# Side chains at the interface of a minibinder and an alanine acetyltransferase

The target was an alanine acetyltransferase from Pseudoalteromonas, or possibly one domain of it. Its modelled binding site lay mainly along a helix, where a nonpolar patch of isoleucine, cysteine and methionines sat among charged and polar residues, with acidic loops nearby.

Target sequence: MEFATERLVIRPIRHRDSNQLLHLLNLPQVKAYNDYGDSLTDIDLKCMIQMDIERFYERVGGRFCLVCKQSNLIIGCIGFYREDGDIDGIYLGYELAPEHWGNGIMYEALNHLLKQKKQLPFSGTTVLARVSPENQRSLRLLVRLGFGYVSEGLYRLVL

Starting minibinder, 65 residues: ENLADFPHPRTSRELFRVFRAALLAIFREHGATDMTDAVREEFSEVMRIFLREMATGESPAEVAR

Folding the sequences together gives this model.
Amino acid sequence: MEFATERLVIRPIRHRDSNQLLHLLNLPQVKAYNDYGDSLTDIDLKCMIQMDIERFYERVGGRFCLVCKQSNLIIGCIGFYREDGDIDGIYLGYELAPEHWGNGIMYEALNHLLKQKKQLPFSGTTVLARVSPENQRSLRLLVRLGFGYVSEGLYRLVL
Amino acid sequence: ENLADFPHPRTSRELFRVFRAALLAIFREHGATDMTDAVREEFSEVMRIFLREMATGESPAEVAR
Repeated sequence: MEFATERLVIRPIRHRDSNQLLHLLNLPQVKAYNDYGDSLTDIDLKCMIQMDIERFYERVGGRFCLVCKQSNLIIGCIGFYREDGDIDGIYLGYELAPEHWGNGIMYEALNHLLKQKKQLPFSGTTVLARVSPENQRSLRLLVRLGFGYVSEGLYRLVL
Repeated sequence: ENLADFPHPRTSRELFRVFRAALLAIFREHGATDMTDAVREEFSEVMRIFLREMATGESPAEVAR
């Protein structure tokens, strides 16, 4: 389950990614938007990665790394997360290292990945995104990808 | 332009806390400080109940309480 775009390799996370993911997710600009509480620890990453491996296996989502082809480094993530009792809808999350902002990388990744439909690690046709109204860059990205407004802070794409 | 949060619904955050606590308990049982194959296998069994119920559309909260 690996995809390639012009600038990226997109693949499931794995335990060997732990150190790069820990660094990425603890960057101040990235952490400011994630509600995990305080900074993530090594144990947190072990848990998160194993949960995502099991999500892939159970087909209830999982997290993909964005690997920059030029540097061979992980520069971002895209995750899918099933909520309790929701068999059709799945929540989308994503983040990118700040030095790569403003270059269309997340659009390139999401546009490609969401077109893979049957290869995606979940059943159902509805992708949901919770986003703060103040995060206008994220809102514009979601609209560009074809997401529609549902309610304050909630957007939806039917695959 | 791709500056979005990595959003985690409250339910996903609650599951993370439960599974993190389970992982720590499994570490103590095995006397381990790292994700050995034995720890990983047991942790996967704990997670499977909840994640499979999400895949089938049953309410894990009603079943797992």

Every structure and every verdict on binding here came from computation, with nothing measured by experiment. Each round made one or two swaps in the binder and compared the result with the baseline, the best design up to that point.

## The edges of the site

Round 1 tried p.Leu24Arg + p.Ala55Glu, and predicted affinity decreased, so the starting design stayed as the baseline. Binder Leu24, in helix 1, had rested against target Ile43, while binder Ala55, in helix 2, had grazed target Glu58 and Val60. The variant could not be placed reliably on the target. A glutamate beside Glu58 may have been repelled, but the effects of the two swaps could not be separated.

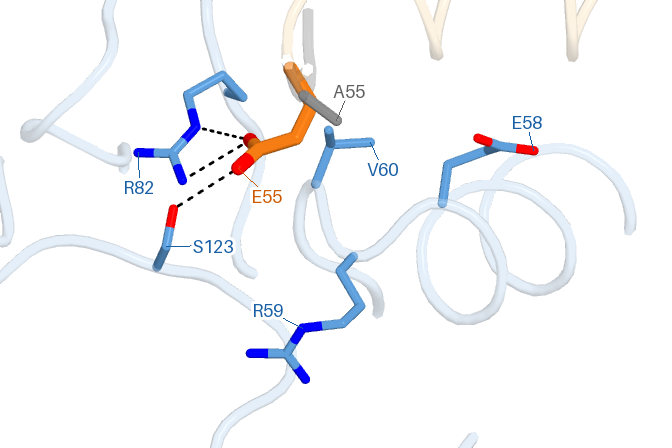
The p.Ala55Glu swap near target Glu58, Arg59 and Val60, with the old side chain in gray, the new one in orange and target residues in blue. Here and below, any dashes link polar atoms that lie close in one sampled model; the text counts only contacts that most of the models share.

In round 2, p.Ser12Gln left predicted affinity about the same and was not kept. Binder Ser12, in helix 1, had only brushed target Tyr81. The longer glutamine lay against that ring and hydrogen-bonded to target Arg55 and the backbone of Arg82, while binder Asp5 gained a hydrogen bond to target Ser138. Polar groups give up bonds to water when they pair, which may explain why the additions brought no clear benefit.

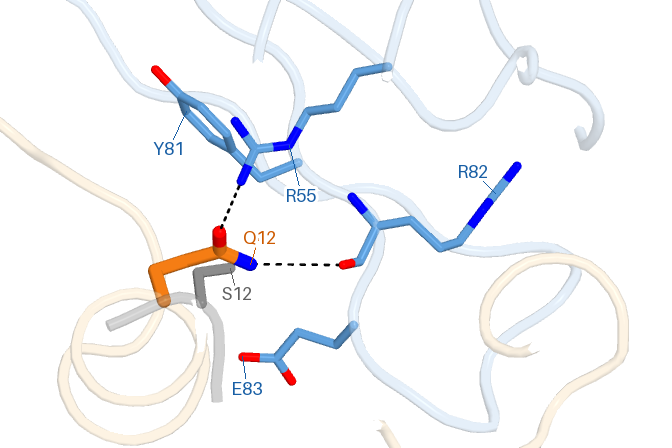
The p.Ser12Gln swap with target Arg55, Tyr81, Arg82 and Glu83.

## The target helix, from Ile43 to Arg55

Round 3 combined p.Phe19His + p.Leu51Asn, which performed on a par with the baseline in silico and was set aside. In binder helix 1, histidine preserved the contact that Phe19 had made with target Met51. In helix 2, binder Leu51 had leaned on target Glu54, Arg55, Glu58 and Val60, whereas asparagine found no lasting partner. The binder also shifted, bringing its Leu23 against target Ile43 and parting its Phe6 from target Glu95. This rearrangement may have offset the loss of the leucine.

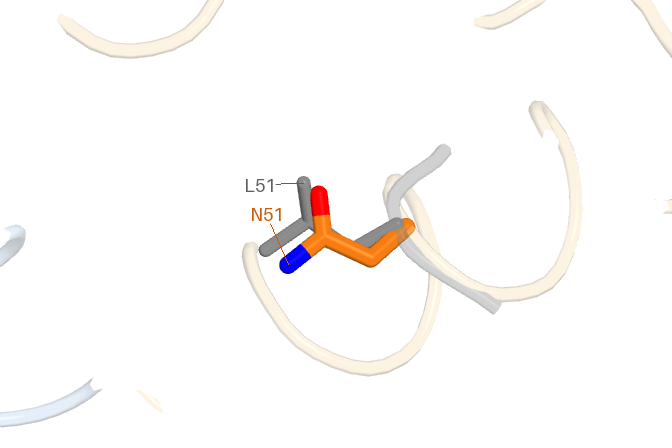
The p.Leu51Asn swap, with the old binder laid onto the new pose and no target residue near enough to draw.

With p.Phe16Asn in round 4, the design became less likely to bind, by the model, and the swap was dropped. Binder Phe16, in helix 1, had spread its ring across target Asp44, Cys47, Met48 and Met51. Asparagine merely skimmed target Tyr36 and Met51. New contacts elsewhere, from binder Glu1 to the backbone of target Gly102 and from binder Arg48 to target Glu58, did not compensate. A small polar amide was probably a poor cover for this largely nonpolar, sulfur-rich patch.

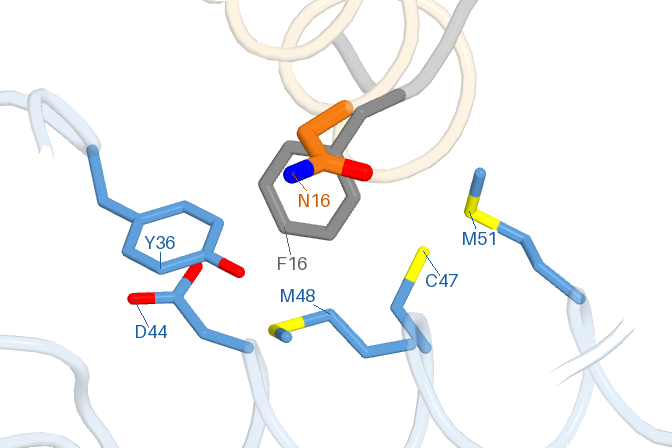
The p.Phe16Asn swap among target Tyr36, Asp44, Cys47, Met48 and Met51.

Round 5 introduced p.Phe27Met, and predicted affinity increased greatly, making this the new baseline. Binder Phe27, in helix 1, had made only glancing contact with target Lys46. Methionine instead settled against target Ile43, taking over from binder Leu24. Its flexible nonpolar chain plausibly fitted the branched isoleucine better than a rigid ring could.

Elsewhere, binder Ser12 closed onto target Tyr81 and binder Arg48 onto target Glu54. Not every adjustment looked helpful: binder Ser44 lost its hydrogen bond to target Gln50, and binder Asp34 approached the similarly charged target Asp42.

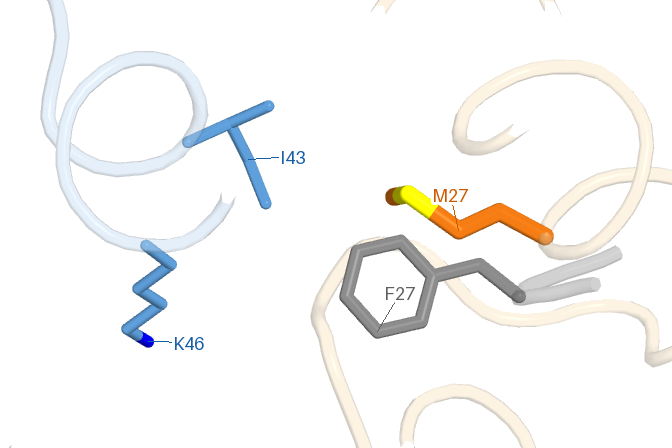
The p.Phe27Met swap beside target Ile43 and Lys46.

The round 6 variant, p.Phe16Asp + p.Arg17Gly, underperformed in silico and was discarded. In this baseline, binder Phe16 had covered target Tyr36, Asp44, Cys47, Met48 and Met51. Aspartate retained only Met51 of these, though it formed a salt bridge with target Arg55. Glycine lost the faint contact between binder Arg17 and target Asp35. The pose moved, with binder Phe43 reaching target Met51 and binder Ser44 bonding again to target Gln50. As in round 4, losing the ring was a likely cause, although glycine may also have loosened helix 1.

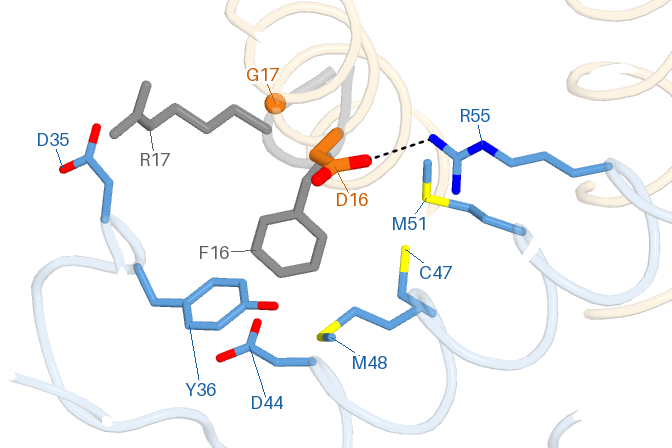
The p.Phe16Asp + p.Arg17Gly swaps with target Asp35, Tyr36, Asp44, Cys47, Met48, Met51 and Arg55.

In round 7, p.Ser12Asn + p.Met47Val outperformed the baseline in silico, and both swaps were carried forward. Binder Asn12 kept the contact with target Tyr81 and added a hydrogen bond to target Arg55. In helix 2, binder Met47 had spanned target Gln50, Met51 and Glu54, while the shorter valine met just Glu54. Binder Arg48 eased away from target Glu54 and formed a salt bridge with target Glu58.

An amide oxygen is a natural partner for arginine, but glutamine had bonded to the same Arg55 in round 2 without a gain. Neither swap could be credited alone.

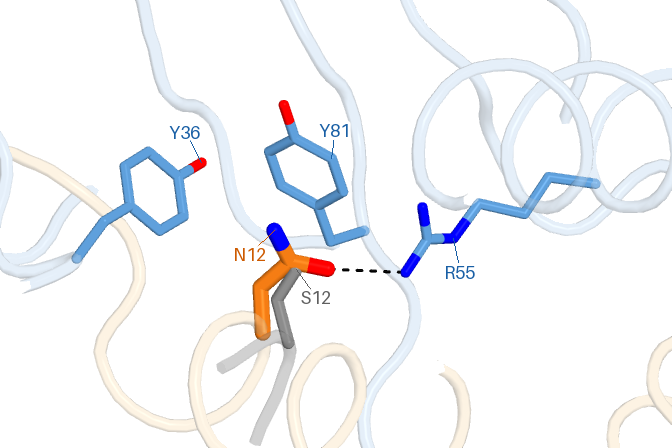
The p.Ser12Asn swap with target Tyr36, Arg55 and Tyr81.

## Binder helix 2 opposite target Gln50, Glu54 and Glu58

Round 8 tested p.Ser44Ala; predicted affinity held steady, and serine was retained. Binder Ser44 had hydrogen-bonded to target Glu54, whereas alanine sat against target Gln50. The hydrogen bond was apparently worth little more than the small packing contact that replaced it.

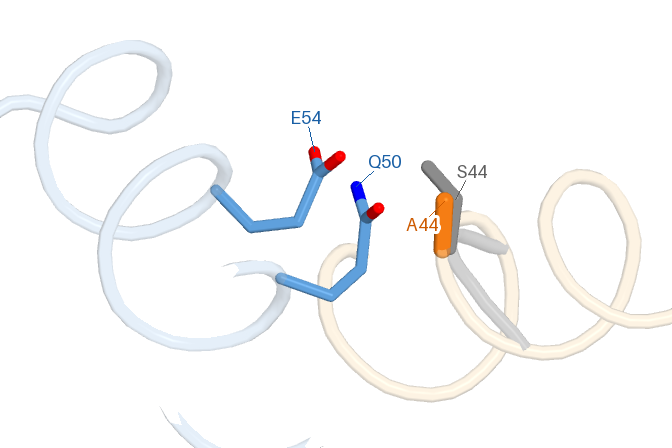
The p.Ser44Ala swap next to target Gln50 and Glu54.

After p.Arg48Leu in round 9, the design was about as likely to bind as before, by the model, so the baseline stood. Binder Arg48 had formed salt bridges with target Glu54 and Glu58 and lain against Tyr57. Leucine touched the same residues without any charge pairing. The binder repositioned, and its His8 gained a hydrogen bond to target Asp84. Nonpolar contact and that new bond may have balanced the lost salt bridges.

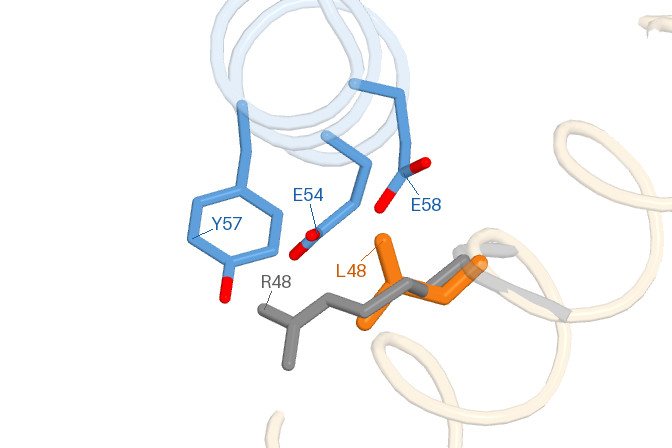
The p.Arg48Leu swap facing target Glu54, Tyr57 and Glu58.

## The binder's loops and helix 1

Round 10 brought p.Ala4Lys, which made no real difference to predicted affinity and was not adopted. Binder Ala4, in the N-terminal loop, had lightly touched target Tyr33 in this baseline. Lysine made no consistent contact, so its charge seemingly had nothing to act on.

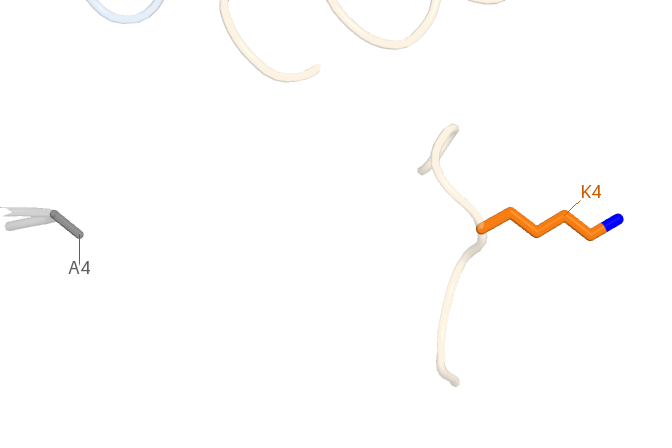
The p.Ala4Lys swap, with the old binder superposed on the new pose and no target residue within drawing range.

For p.Glu1Val + p.Phe19Ser in round 11, predicted affinity increased, and the pair entered the baseline. Neither glutamate nor valine at binder position 1 engaged the target steadily at this stage. Binder Ser19 still touched target Met51, as phenylalanine had.

The larger change was in the pose. Binder Arg10 came against target Asp84 and made a hydrogen bond between their backbones, and binder Asn12 gained a backbone hydrogen bond with target Glu83. Binder Arg48 lost its salt bridge to target Glu58. A smaller residue at position 19 may have let the binder settle toward the acidic loop, but neither swap was tested alone.

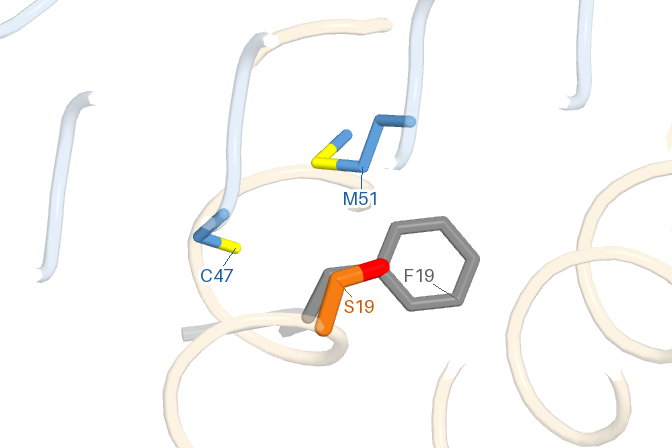
The p.Phe19Ser swap near target Cys47 and Met51.

In round 12, p.Gly57Tyr roughly matched the baseline in silico and was left out. Binder Gly57, in the loop after helix 2, had been just within reach of target Asp84. Tyrosine found no stable partner, although binder Asn12 added contact with target Glu83. The extra bulk apparently covered no useful target surface.

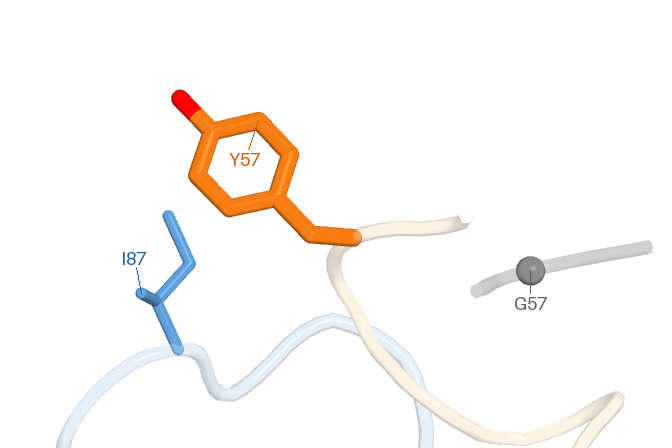
The p.Gly57Tyr swap near target Ile87, with the old binder laid onto the new pose.

## The centre and flanks of the helical face

Round 13 paired p.Leu15Pro + p.Leu51Lys, and predicted affinity decreased sharply, so both were rejected. Binder Leu15 had rested on target Met51, and binder Leu51 on target Glu54, Arg55 and Val60. The model gave no trustworthy placement for the variant. Proline lacks the backbone hydrogen used in helical bonding and may have distorted helix 1. The tolerance of asparagine at position 51 in round 3 also pointed toward proline, although lysine near target Arg55 could have contributed.

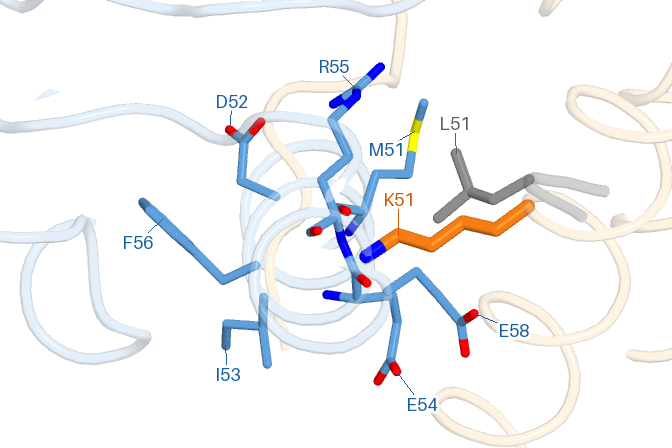
The p.Leu51Lys swap near target Met51, Glu54, Arg55 and Glu58, with the variant laid onto the earlier design's pose.

With p.Arg40Ala in round 14, predicted affinity was essentially unchanged, and arginine stayed. Binder Arg40, in helix 2, had hydrogen-bonded to target His15 and lain along both His15 and Gln50. Alanine kept only a slight touch on Gln50. Those contacts probably contributed little, perhaps because holding a long, flexible side chain still has its own cost.

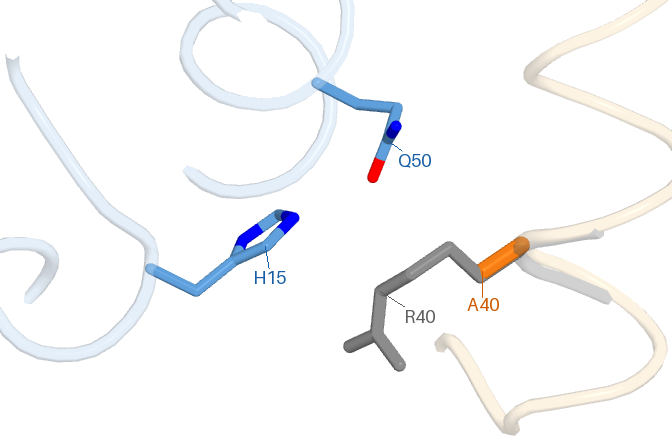
The p.Arg40Ala swap with target His15 and Gln50.

Round 15 made p.Leu24Asp + p.Asp34Leu, leaving the design neither clearly more nor less likely to bind, by the model; neither swap was kept. Binder Leu24 had by then only grazed target Ile43. Binder Asp34, in the loop between helices 1 and 2, had paired with target Lys46 while sitting close to target Asp42. Neither replacement held a contact, though binder Arg20 moved against target Ile43 and Cys47. Removing an attraction and a repulsion together may have had little net effect.

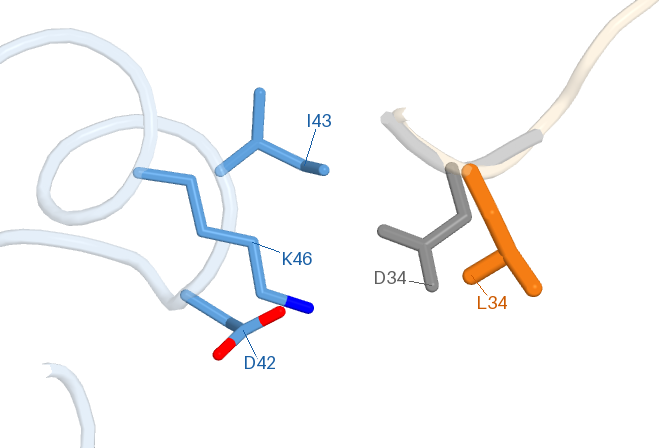
The p.Asp34Leu swap beside target Asp42, Ile43 and Lys46.

In round 16, p.Leu15Phe + p.Ala61Ser came out about level in silico and did not replace the baseline. Binder Phe15 kept leucine's contact with target Met51 and also reached target Arg55, while binder Leu51 regained target Glu58. Binder position 61, in helix 3, had no regular partner as either alanine or serine. The added contacts did not explain the flat result.

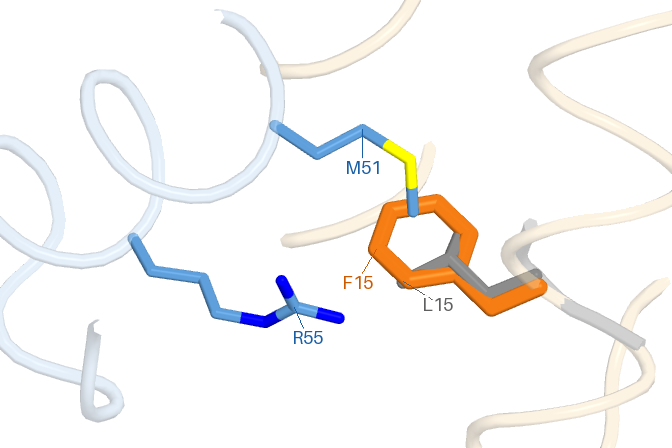
The p.Leu15Phe swap against target Met51 and Arg55.

## The interface as a whole

The best design in the series was the round 11 baseline, carrying p.Glu1Val + p.Ser12Asn + p.Phe19Ser + p.Phe27Met + p.Met47Val. It far outperformed the starting design in silico, and its interface was predicted with confidence.

Final sequence: VNLADFPHPRTNRELFRVSRAALLAIMREHGATDMTDAVREEFSEVVRIFLREMATGESPAEVAR

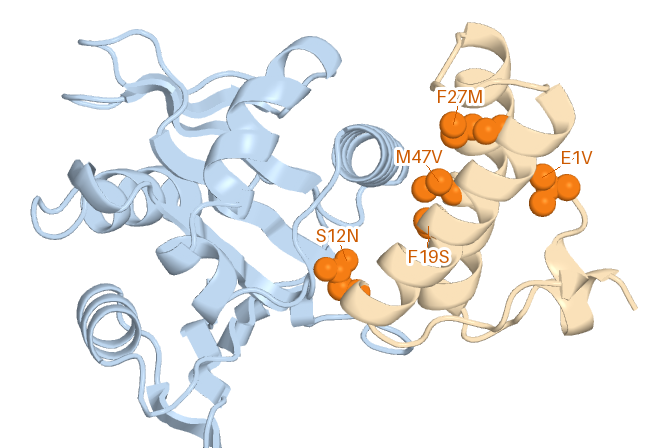
The whole final complex, with the target in pale blue, the binder in pale orange and side chains that differ from the start as orange spheres.

The predictions favored nonpolar cover for the target's helix. The clearest evidence was for a large aromatic residue at binder position 16, over target Cys47, Met48 and Met51, and a flexible methionine at position 27, against target Ile43. Binder Leu15, Leu23 and Phe43 lined the same patch, though the latter two were never varied. Smaller side chains at binder positions 19 and 47, and an asparagine at 12 near target Arg55, Tyr81 and Glu83, were favored only as members of paired swaps.

Around that centre, binder Arg10, Arg20, Arg48 and Arg52 paired with target Asp84, Asp44, Glu54 and Glu58, respectively. The polar contacts tested at binder positions 34, 40, 44 and 48 appeared replaceable, and larger residues at loop positions 4 and 57 added nothing evident. The predictions argued against a small polar or acidic residue at binder position 16. They also disfavored arginine at 24 combined with glutamate at 55 and, most strongly, proline at 15 combined with lysine at 51.